# Minibinder mutations against a Sphingomonadales response regulator

The target is a response regulator from Sphingomonadales.

Target sequence: MGRIIYAEDDEIVAQVVIDALMKAGHAVGWLPDGEEALRAMQFRAPDLAILDQMMPSMNGGLVMREMRVTPSLVSVPILMLTAIDAQESEKIAFFEGADDYMTKPFDADELVFRAEELMMQKMRRAHPQTLNR

Starting binder: SVTASEKAGFKSARQQFAAIMKEYKETGDMDAFKEKGRAIVDGLPPDIQETVRIGLSHLELDMHSVKNEEQLDVLIASYQ

Here is the predicted structure of the unmutated complex.
């Protein structure tokens, strides 16, 4: 059970991802642009951010870099989604602080799996005695 | 896809950048930071050098954007 902020400007793609994450038992806050997503996270830090790299106004890369200079958000794991299978973009995102990434089109079940792995990894670092469910 | 070897290299580079950012915090010497940053990149495995070089240029811009020592400390921590 996790609280997830999901930034995605394509409503059709967003609904598929929201449905998959909610079916897995997570609470999802979907926002259609990076600036709104960043504001929502600043108000209440999530357990995971899922960011589309390409969004109008504020792209996912810029959101990620702002999170990494924001004390309440610096430790929030980030799953980056990209529409381009460009090896360079993937590596740059990883270097600049993305914890994982996926390219579009993606399998929703794989996305849920990676999201849960990222949230579990953070929970282990914060609470080493946390029991498995 | 990013390999386990590349991930390890990125982590090492980030930690080295954090160290020279701490030196910059104490000295204010941006020229020394840039020189050491280039040396770090040149010592990395060839397959990640270009990526990390781009990341260094972005970091230099971010360092110019911080408004105070607290923001610099948060930026340094994000590389650790």

Every structure and binding outcome here is a computed prediction, and none has been measured.

## Arg14 to Glu

Binder Arg14, in helix 1, lies against target Phe95 and hydrogen-bonds to its backbone. With Glu in its place, predicted binding drops. The variant has no reliable docked position. Glu is shorter and cannot donate a hydrogen bond to a backbone carbonyl, which probably explains the loss. The starting binder remains the current lead.

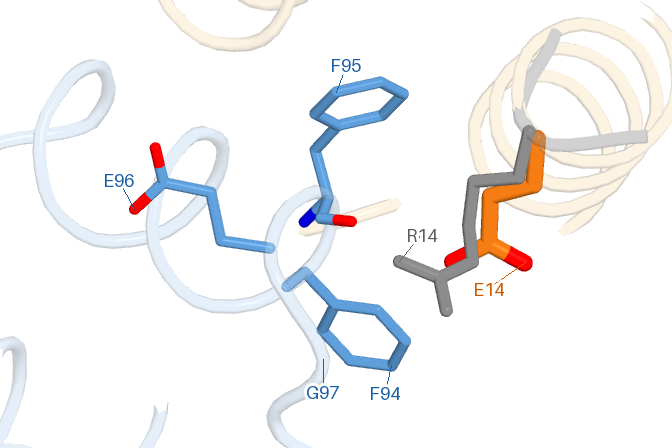
Arg14 to Glu near target Phe94, Phe95, Glu96 and Gly97, overlaid on the earlier pose, with the old side chain gray, the new one orange and the target blue. Throughout, dashed lines are the polar contacts of just the one model drawn; the text goes by what most predictions agree on, which may be fewer bonds.

## Ser1 to Glu, Gly55 to Tyr

Binder Ser1 makes a backbone hydrogen bond to target Glu90, while Gly55 in helix 3 only grazes target Phe95 and Glu96. The expectation is that these mutations weaken binding. No convincing complex emerges, and both are dropped. Tyr may be too bulky for the gap, or Glu may repel target Glu90.

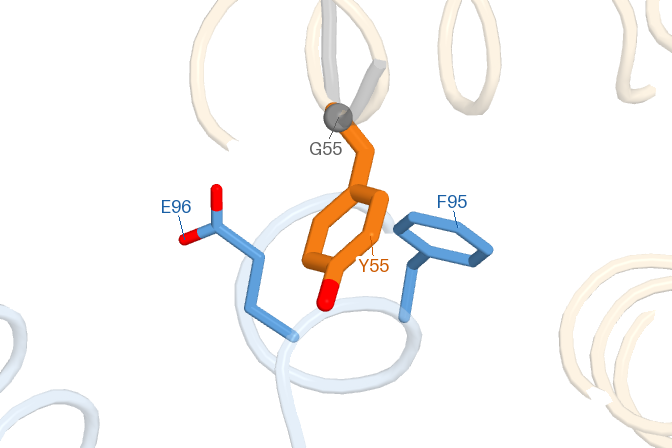
Gly55 to Tyr near target Phe95 and Glu96, overlaid on the earlier pose.

## Asp62 to Thr

Binder Asp62, in helix 3, forms a salt bridge with target Arg65. What Thr does here is greatly boost predicted binding, and this design becomes the current lead.

Thr62 merely brushes target Arg65 and Val69, while binder His58 gains a hydrogen bond to Arg65. A small neutral residue may let that arginine settle against His58, though the contacts hardly account for so large a gain.

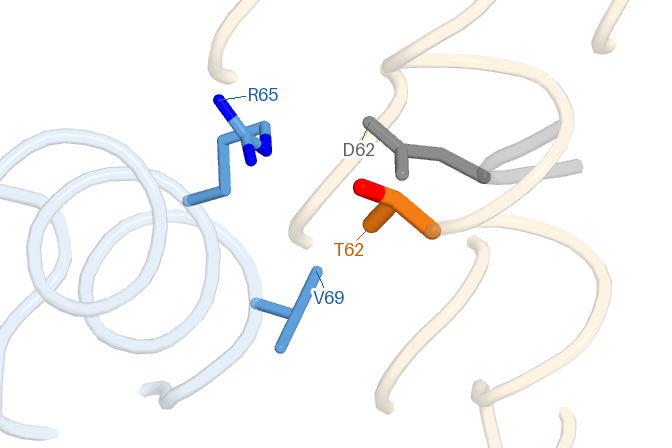
Asp62 to Thr beside target Arg65 and Val69.

## Phe10 to Ala, Gln71 to Tyr

Binder Phe10, in helix 1, nestles against target Lys91, Phe94 and Phe95. Gln71, in helix 4, has only slight contact with target Val69. Modelled binding by this variant trails far behind the current lead, so neither mutation stays. Its placement is uncertain. Removing a ring from a hydrophobic cluster is the likelier cause, but Tyr71 could contribute.

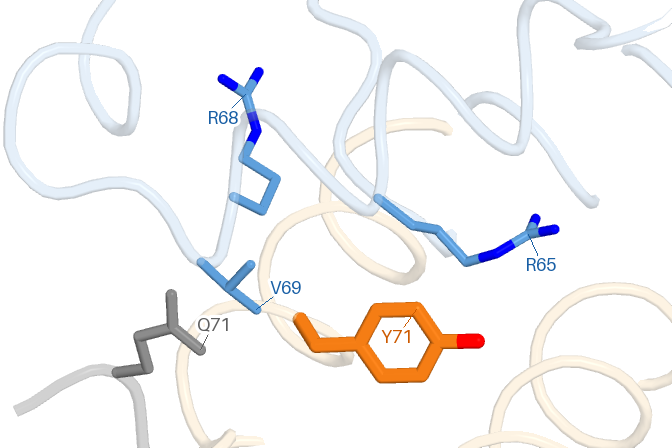
Gln71 to Tyr near target Arg65, Arg68 and Val69, overlaid on the earlier pose.

## Glu6 to His, Gln71 to Glu

Binder Glu6, in helix 1, makes a salt bridge with target Lys91, and Gln71 skims target Val69. Predicted affinity is diminished versus the current lead, which stays.

His6 scarcely reaches Lys91, and Glu71 remains marginal. Binder Val2 gains contact with target Glu90, but binder Phe10 loses target Phe94. The missing charge pair plausibly matters, although it is not tested alone.

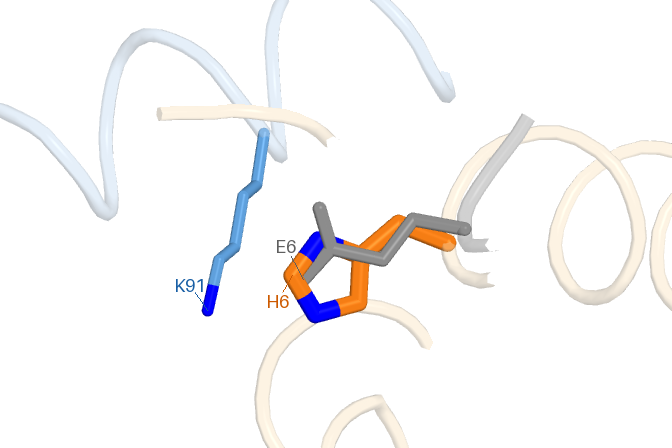
Glu6 to His beside target Lys91.

## Val2 to Ile, Thr62 to Gln

Binder Val2, in the N-terminal loop, rests on target Lys91 and Phe94, while Thr62 lightly touches target Arg65 and Val69. The binder with Ile2 and Gln62 is predicted to underperform the current lead and is set aside.

Ile2 extends its reach to target Glu90 and Tyr101, and Gln62 lies against target Arg65 and hydrogen-bonds to its backbone. These added contacts do not explain the decline.

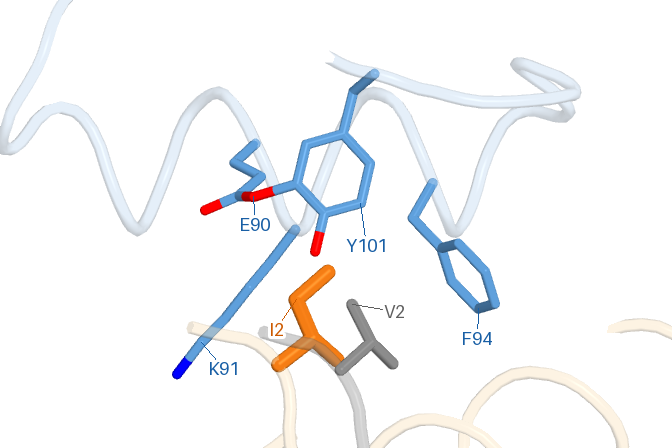
Val2 to Ile among target Glu90, Lys91, Phe94 and Tyr101.

## Phe10 to Lys, Ala13 to Val, Phe17 to Tyr

All three binder positions are in helix 1. Phe10 contacts target Lys91, Phe94 and Phe95, Ala13 grazes Phe95, and Phe17 leans on it. With these mutations, binding falls sharply, per the model, and none is kept.

The variant finds no dependable binding mode. Placing a charge in a hydrophobic cluster beside target Lys91 seems costly, and the other two mutations may crowd Phe95.

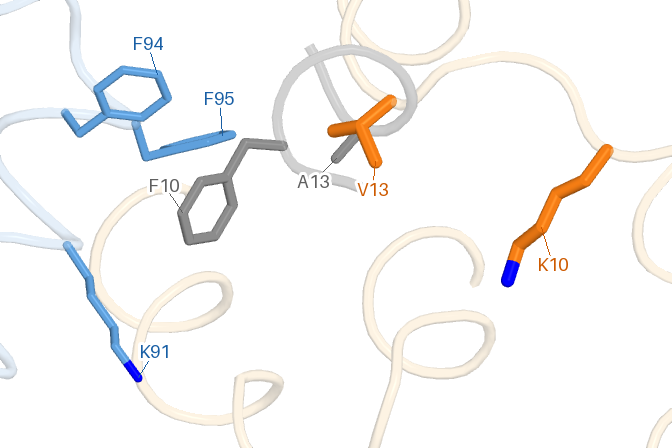
Phe10 to Lys and Ala13 to Val near target Lys91, Phe94 and Phe95, overlaid on the earlier pose.

## Val52 to Tyr

Binder Val52, in helix 3, sits against target Phe95. Tyr is expected to weaken binding greatly, so Val stays. The complex can no longer be placed with confidence. Val52 helps line a pocket around Phe95, and a large ring probably takes up the room that the target's ring needs.

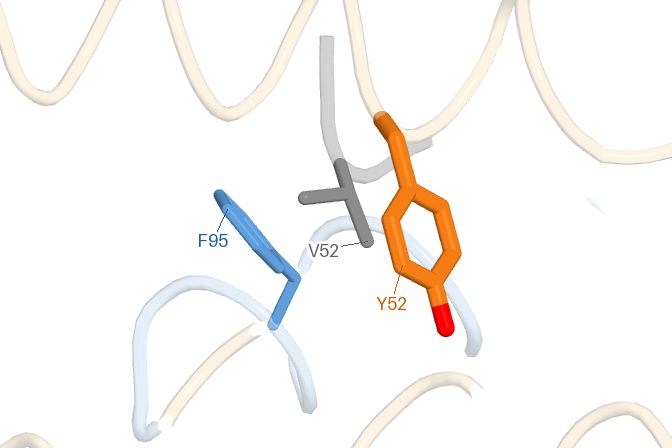
Val52 to Tyr beside target Phe95.

## His58 to Gln

Binder His58, in helix 3, both presses against and hydrogen-bonds to target Arg65 and Glu96. What Gln does is severely reduce predicted binding, and His is retained.

No trustworthy pose remains. Gln can also donate and accept hydrogen bonds, so the flat shape and fixed geometry of the histidine ring likely matter between these opposite charges.

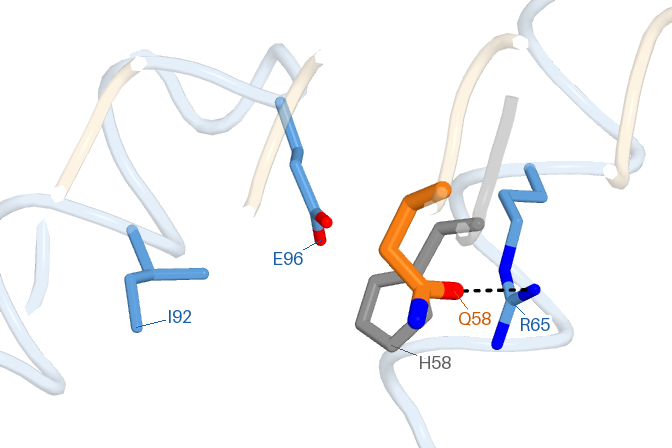
His58 to Gln among target Arg65, Ile92 and Glu96.

## Lys7 to Arg

Binder Lys7, in helix 1, lies along target Phe94. Computed binding by the Arg variant resembles that of the current lead, which keeps Lys. Arg7 makes the same contact, presumably because either long side chain can lay its carbon stem on the ring.

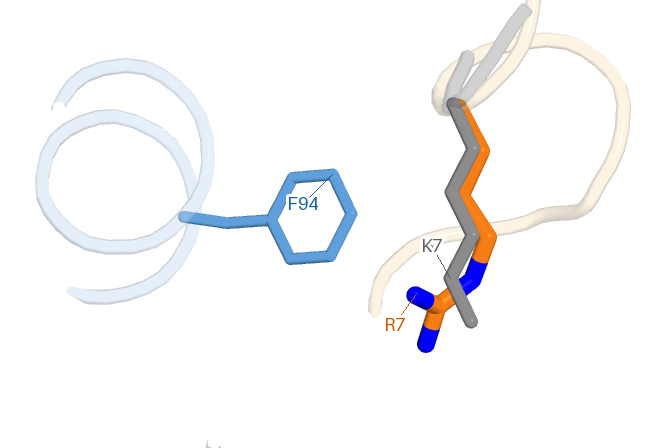
Lys7 to Arg beside target Phe94.

## Phe10 to Ile, Val66 to Ile, Val74 to Ala

Binder Phe10 contacts target Lys91, Phe94 and Phe95. Binder Val66, in a loop, brushes target Val69, and binder Val74, in helix 4, meets target Val69, Pro71 and Val74. Predicted affinity improves, and all three mutations enter the current lead.

Ile10 and Ala74 keep their predecessors' partners, while Ile66 has no lasting target contact. Binder Asp47 and Thr51 gain backbone hydrogen bonds to target Lys91 and Glu88 respectively, and binder Val2 trades target Phe94 for Glu90. Smaller side chains may allow closer seating, but no single mutation can be credited. Set beside the Ala and Lys variants, this suggests that position 10 needs hydrophobic bulk, though not necessarily a ring.

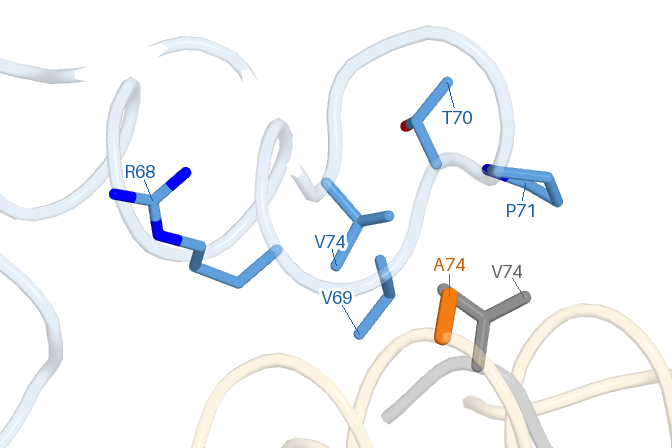
Binder Val74 to Ala near target Arg68, Val69, Thr70, Pro71 and Val74.

## Lys11 to Asn, Ala77 to Lys

Neither binder Lys11, in helix 1, nor Ala77, in helix 4, touches the target consistently. The binder with both mutations is predicted to outbind the current lead and replaces it.

Asn11 now meets target Phe94, and Lys77 reaches target Val74. Extending the interface at its edges may explain the gain, with either mutation or both responsible.

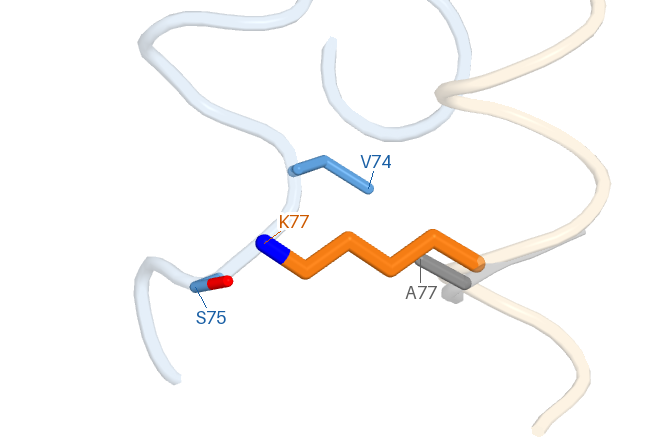
Ala77 to Lys beside target Val74 and Ser75.

## Thr51 to His, Lys77 to Thr, Ser78 to Tyr

Binder Thr51, in helix 3, hydrogen-bonds to target Glu88 and fits against Lys91 and Ile92. In helix 4, Lys77 contacts target Val74 and Ser78 contacts target Arg68. With all three mutated, modelled binding drops steeply, and the current lead stands.

The docking becomes unreliable. Rings at 51 and 78 may overfill close-fitting sites, and Thr77 lacks the reach of Lys.

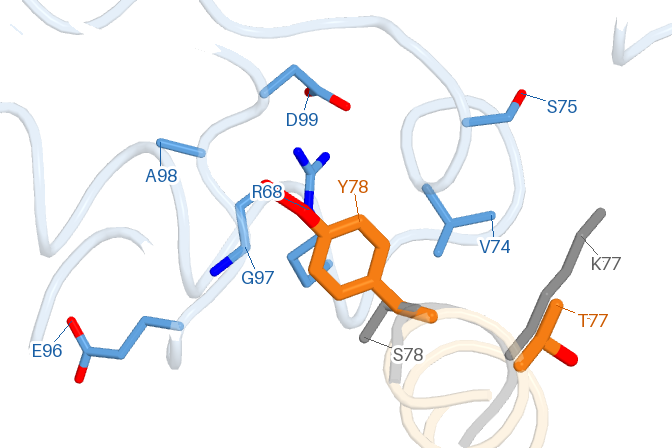
Ser78 to Tyr and Lys77 to Thr near target Arg68, Val74, Ser75 and Glu96 through Asp99.

## Gln71 to Asp, Tyr79 to Ala

In binder helix 4, Gln71 skims target Val69 and Tyr79 rests against target Phe95. The prediction is that this pair weakens binding greatly, so it is discarded.

No well-defined complex forms. Ala79 probably removes a wall of the Phe95 pocket. However, every design that mutates Gln71 is predicted to lose ground, so Asp71 may share the blame.

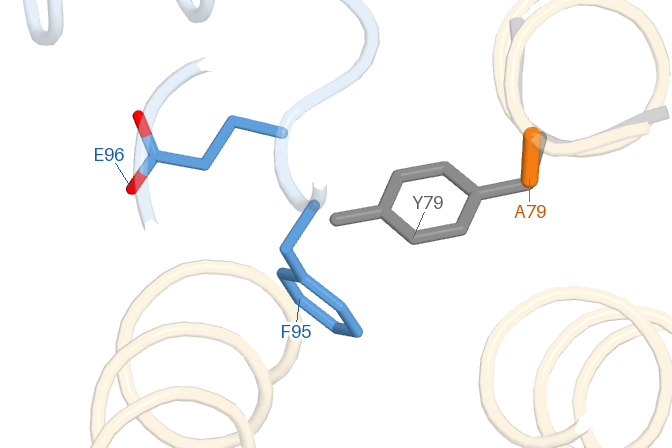
Tyr79 to Ala beside target Phe95 and Glu96.

## Gly55 to Ala, Lys77 to Ala

Binder Gly55 sits at the margin of target Phe95 and Glu96, and Lys77 touches target Val74. What these mutations do is reduce expected binding, leaving the current lead unchanged.

Ala55 presses on Phe95, while Ala77 loses hold of the target. Even a methyl group may crowd position 55, consistent with the earlier Tyr variant, but losing Lys77 could equally be the cause.

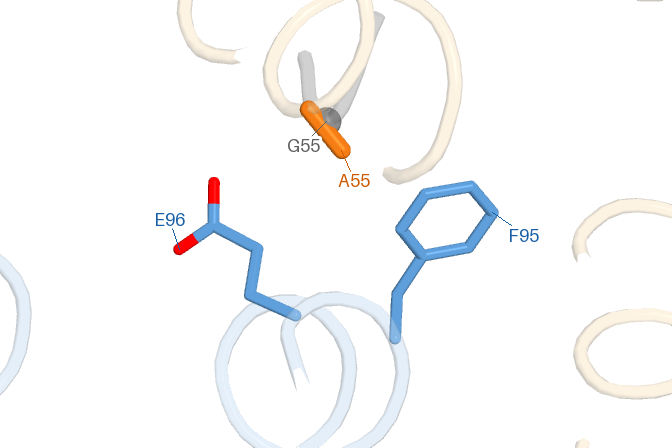
Gly55 to Ala beside target Phe95 and Glu96.

## Arg14 to Tyr, Thr51 to Ser

Binder Arg14 holds target Phe95 by its ring and backbone, while Thr51 bonds to target Glu88 and contacts Lys91 and Ile92. Predicted binding by this variant falls far short of the current lead, and neither mutation is carried forward.

Its position on the target is unresolved. Tyr, like Glu, probably cannot reproduce the arginine's hydrogen bond. Ser keeps a hydroxyl but lacks the methyl group that may fill space beside target Ile92.

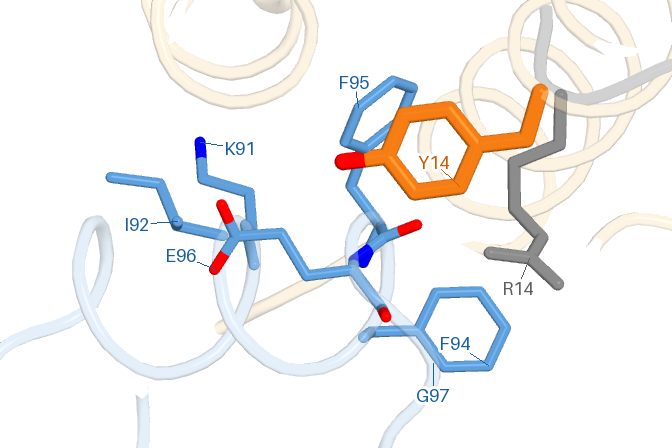
Arg14 to Tyr near target Lys91, Ile92 and Phe94 through Gly97, overlaid on the earlier pose.

## Lys7 to Leu, Ser65 to Lys

Binder Lys7 lies on target Phe94, and binder Ser65, in helix 3, makes no persistent target contact. Computed affinity improves over the current lead, and both mutations are kept.

Leu7 maintains the Phe94 contact, and Lys65 forms a salt bridge with target Glu66, although binder Glu70 loses touch with target Pro71. A hydrophobic partner for the ring and a new charge pair could each help.

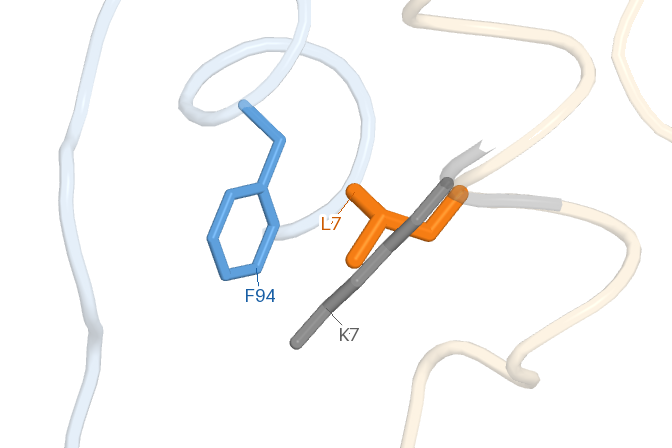
Lys7 to Leu beside target Phe94.

## What the target wants from a binder

The best design, predicted to bind far better than the start and with a confidently modelled interface, carries Leu7, Ile10, Asn11, Thr62, Lys65, Ile66, Ala74 and Lys77.

Final binder: SVTASELAGINSARQQFAAIMKEYKETGDMDAFKEKGRAIVDGLPPDIQETVRIGLSHLELTMHKIKNEEQLDALIKSYQ

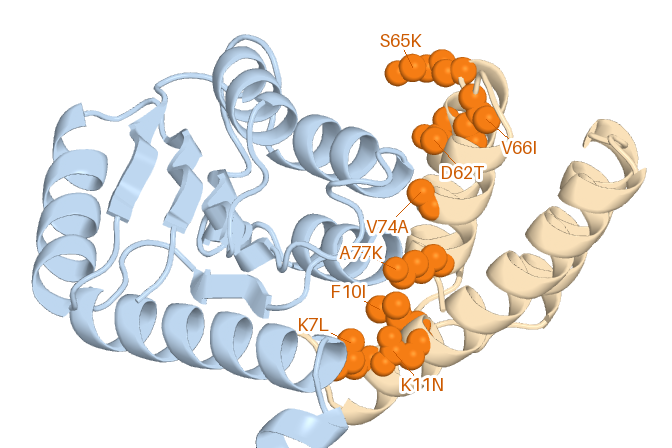
The final complex, with the target pale blue, the binder pale orange and side chains that differ from the start as orange spheres.

The predictions favor a snug, largely hydrophobic pocket for target Phe95, built from binder Ile10, Phe17, Val52 and Tyr79, with Arg14 bonding to the Phe95 backbone and Gly55 leaving room. Target Phe94 accepts Leu, Lys or Arg at binder position 7. On helix 4, binder Ala74 and Leu75 cover target Val69, and Lys77 ends up hydrogen-bonded to target Ser75.

Around this core, the predictions favor specific polar partners: binder His58 between target Arg65 and Glu96, Thr51 at target Glu88, Glu6 at target Lys91 and Lys65 at target Glu66. At binder position 62, small neutral Thr is preferred to Asp despite the lost salt bridge.

The clearest mutations to avoid, each tested alone, are Glu at binder position 14, Tyr at 52 and Gln at 58. Combined mutations also argue, less firmly, against Ala or Lys at 10, any side chain at 55, and replacing Thr51 or Tyr79.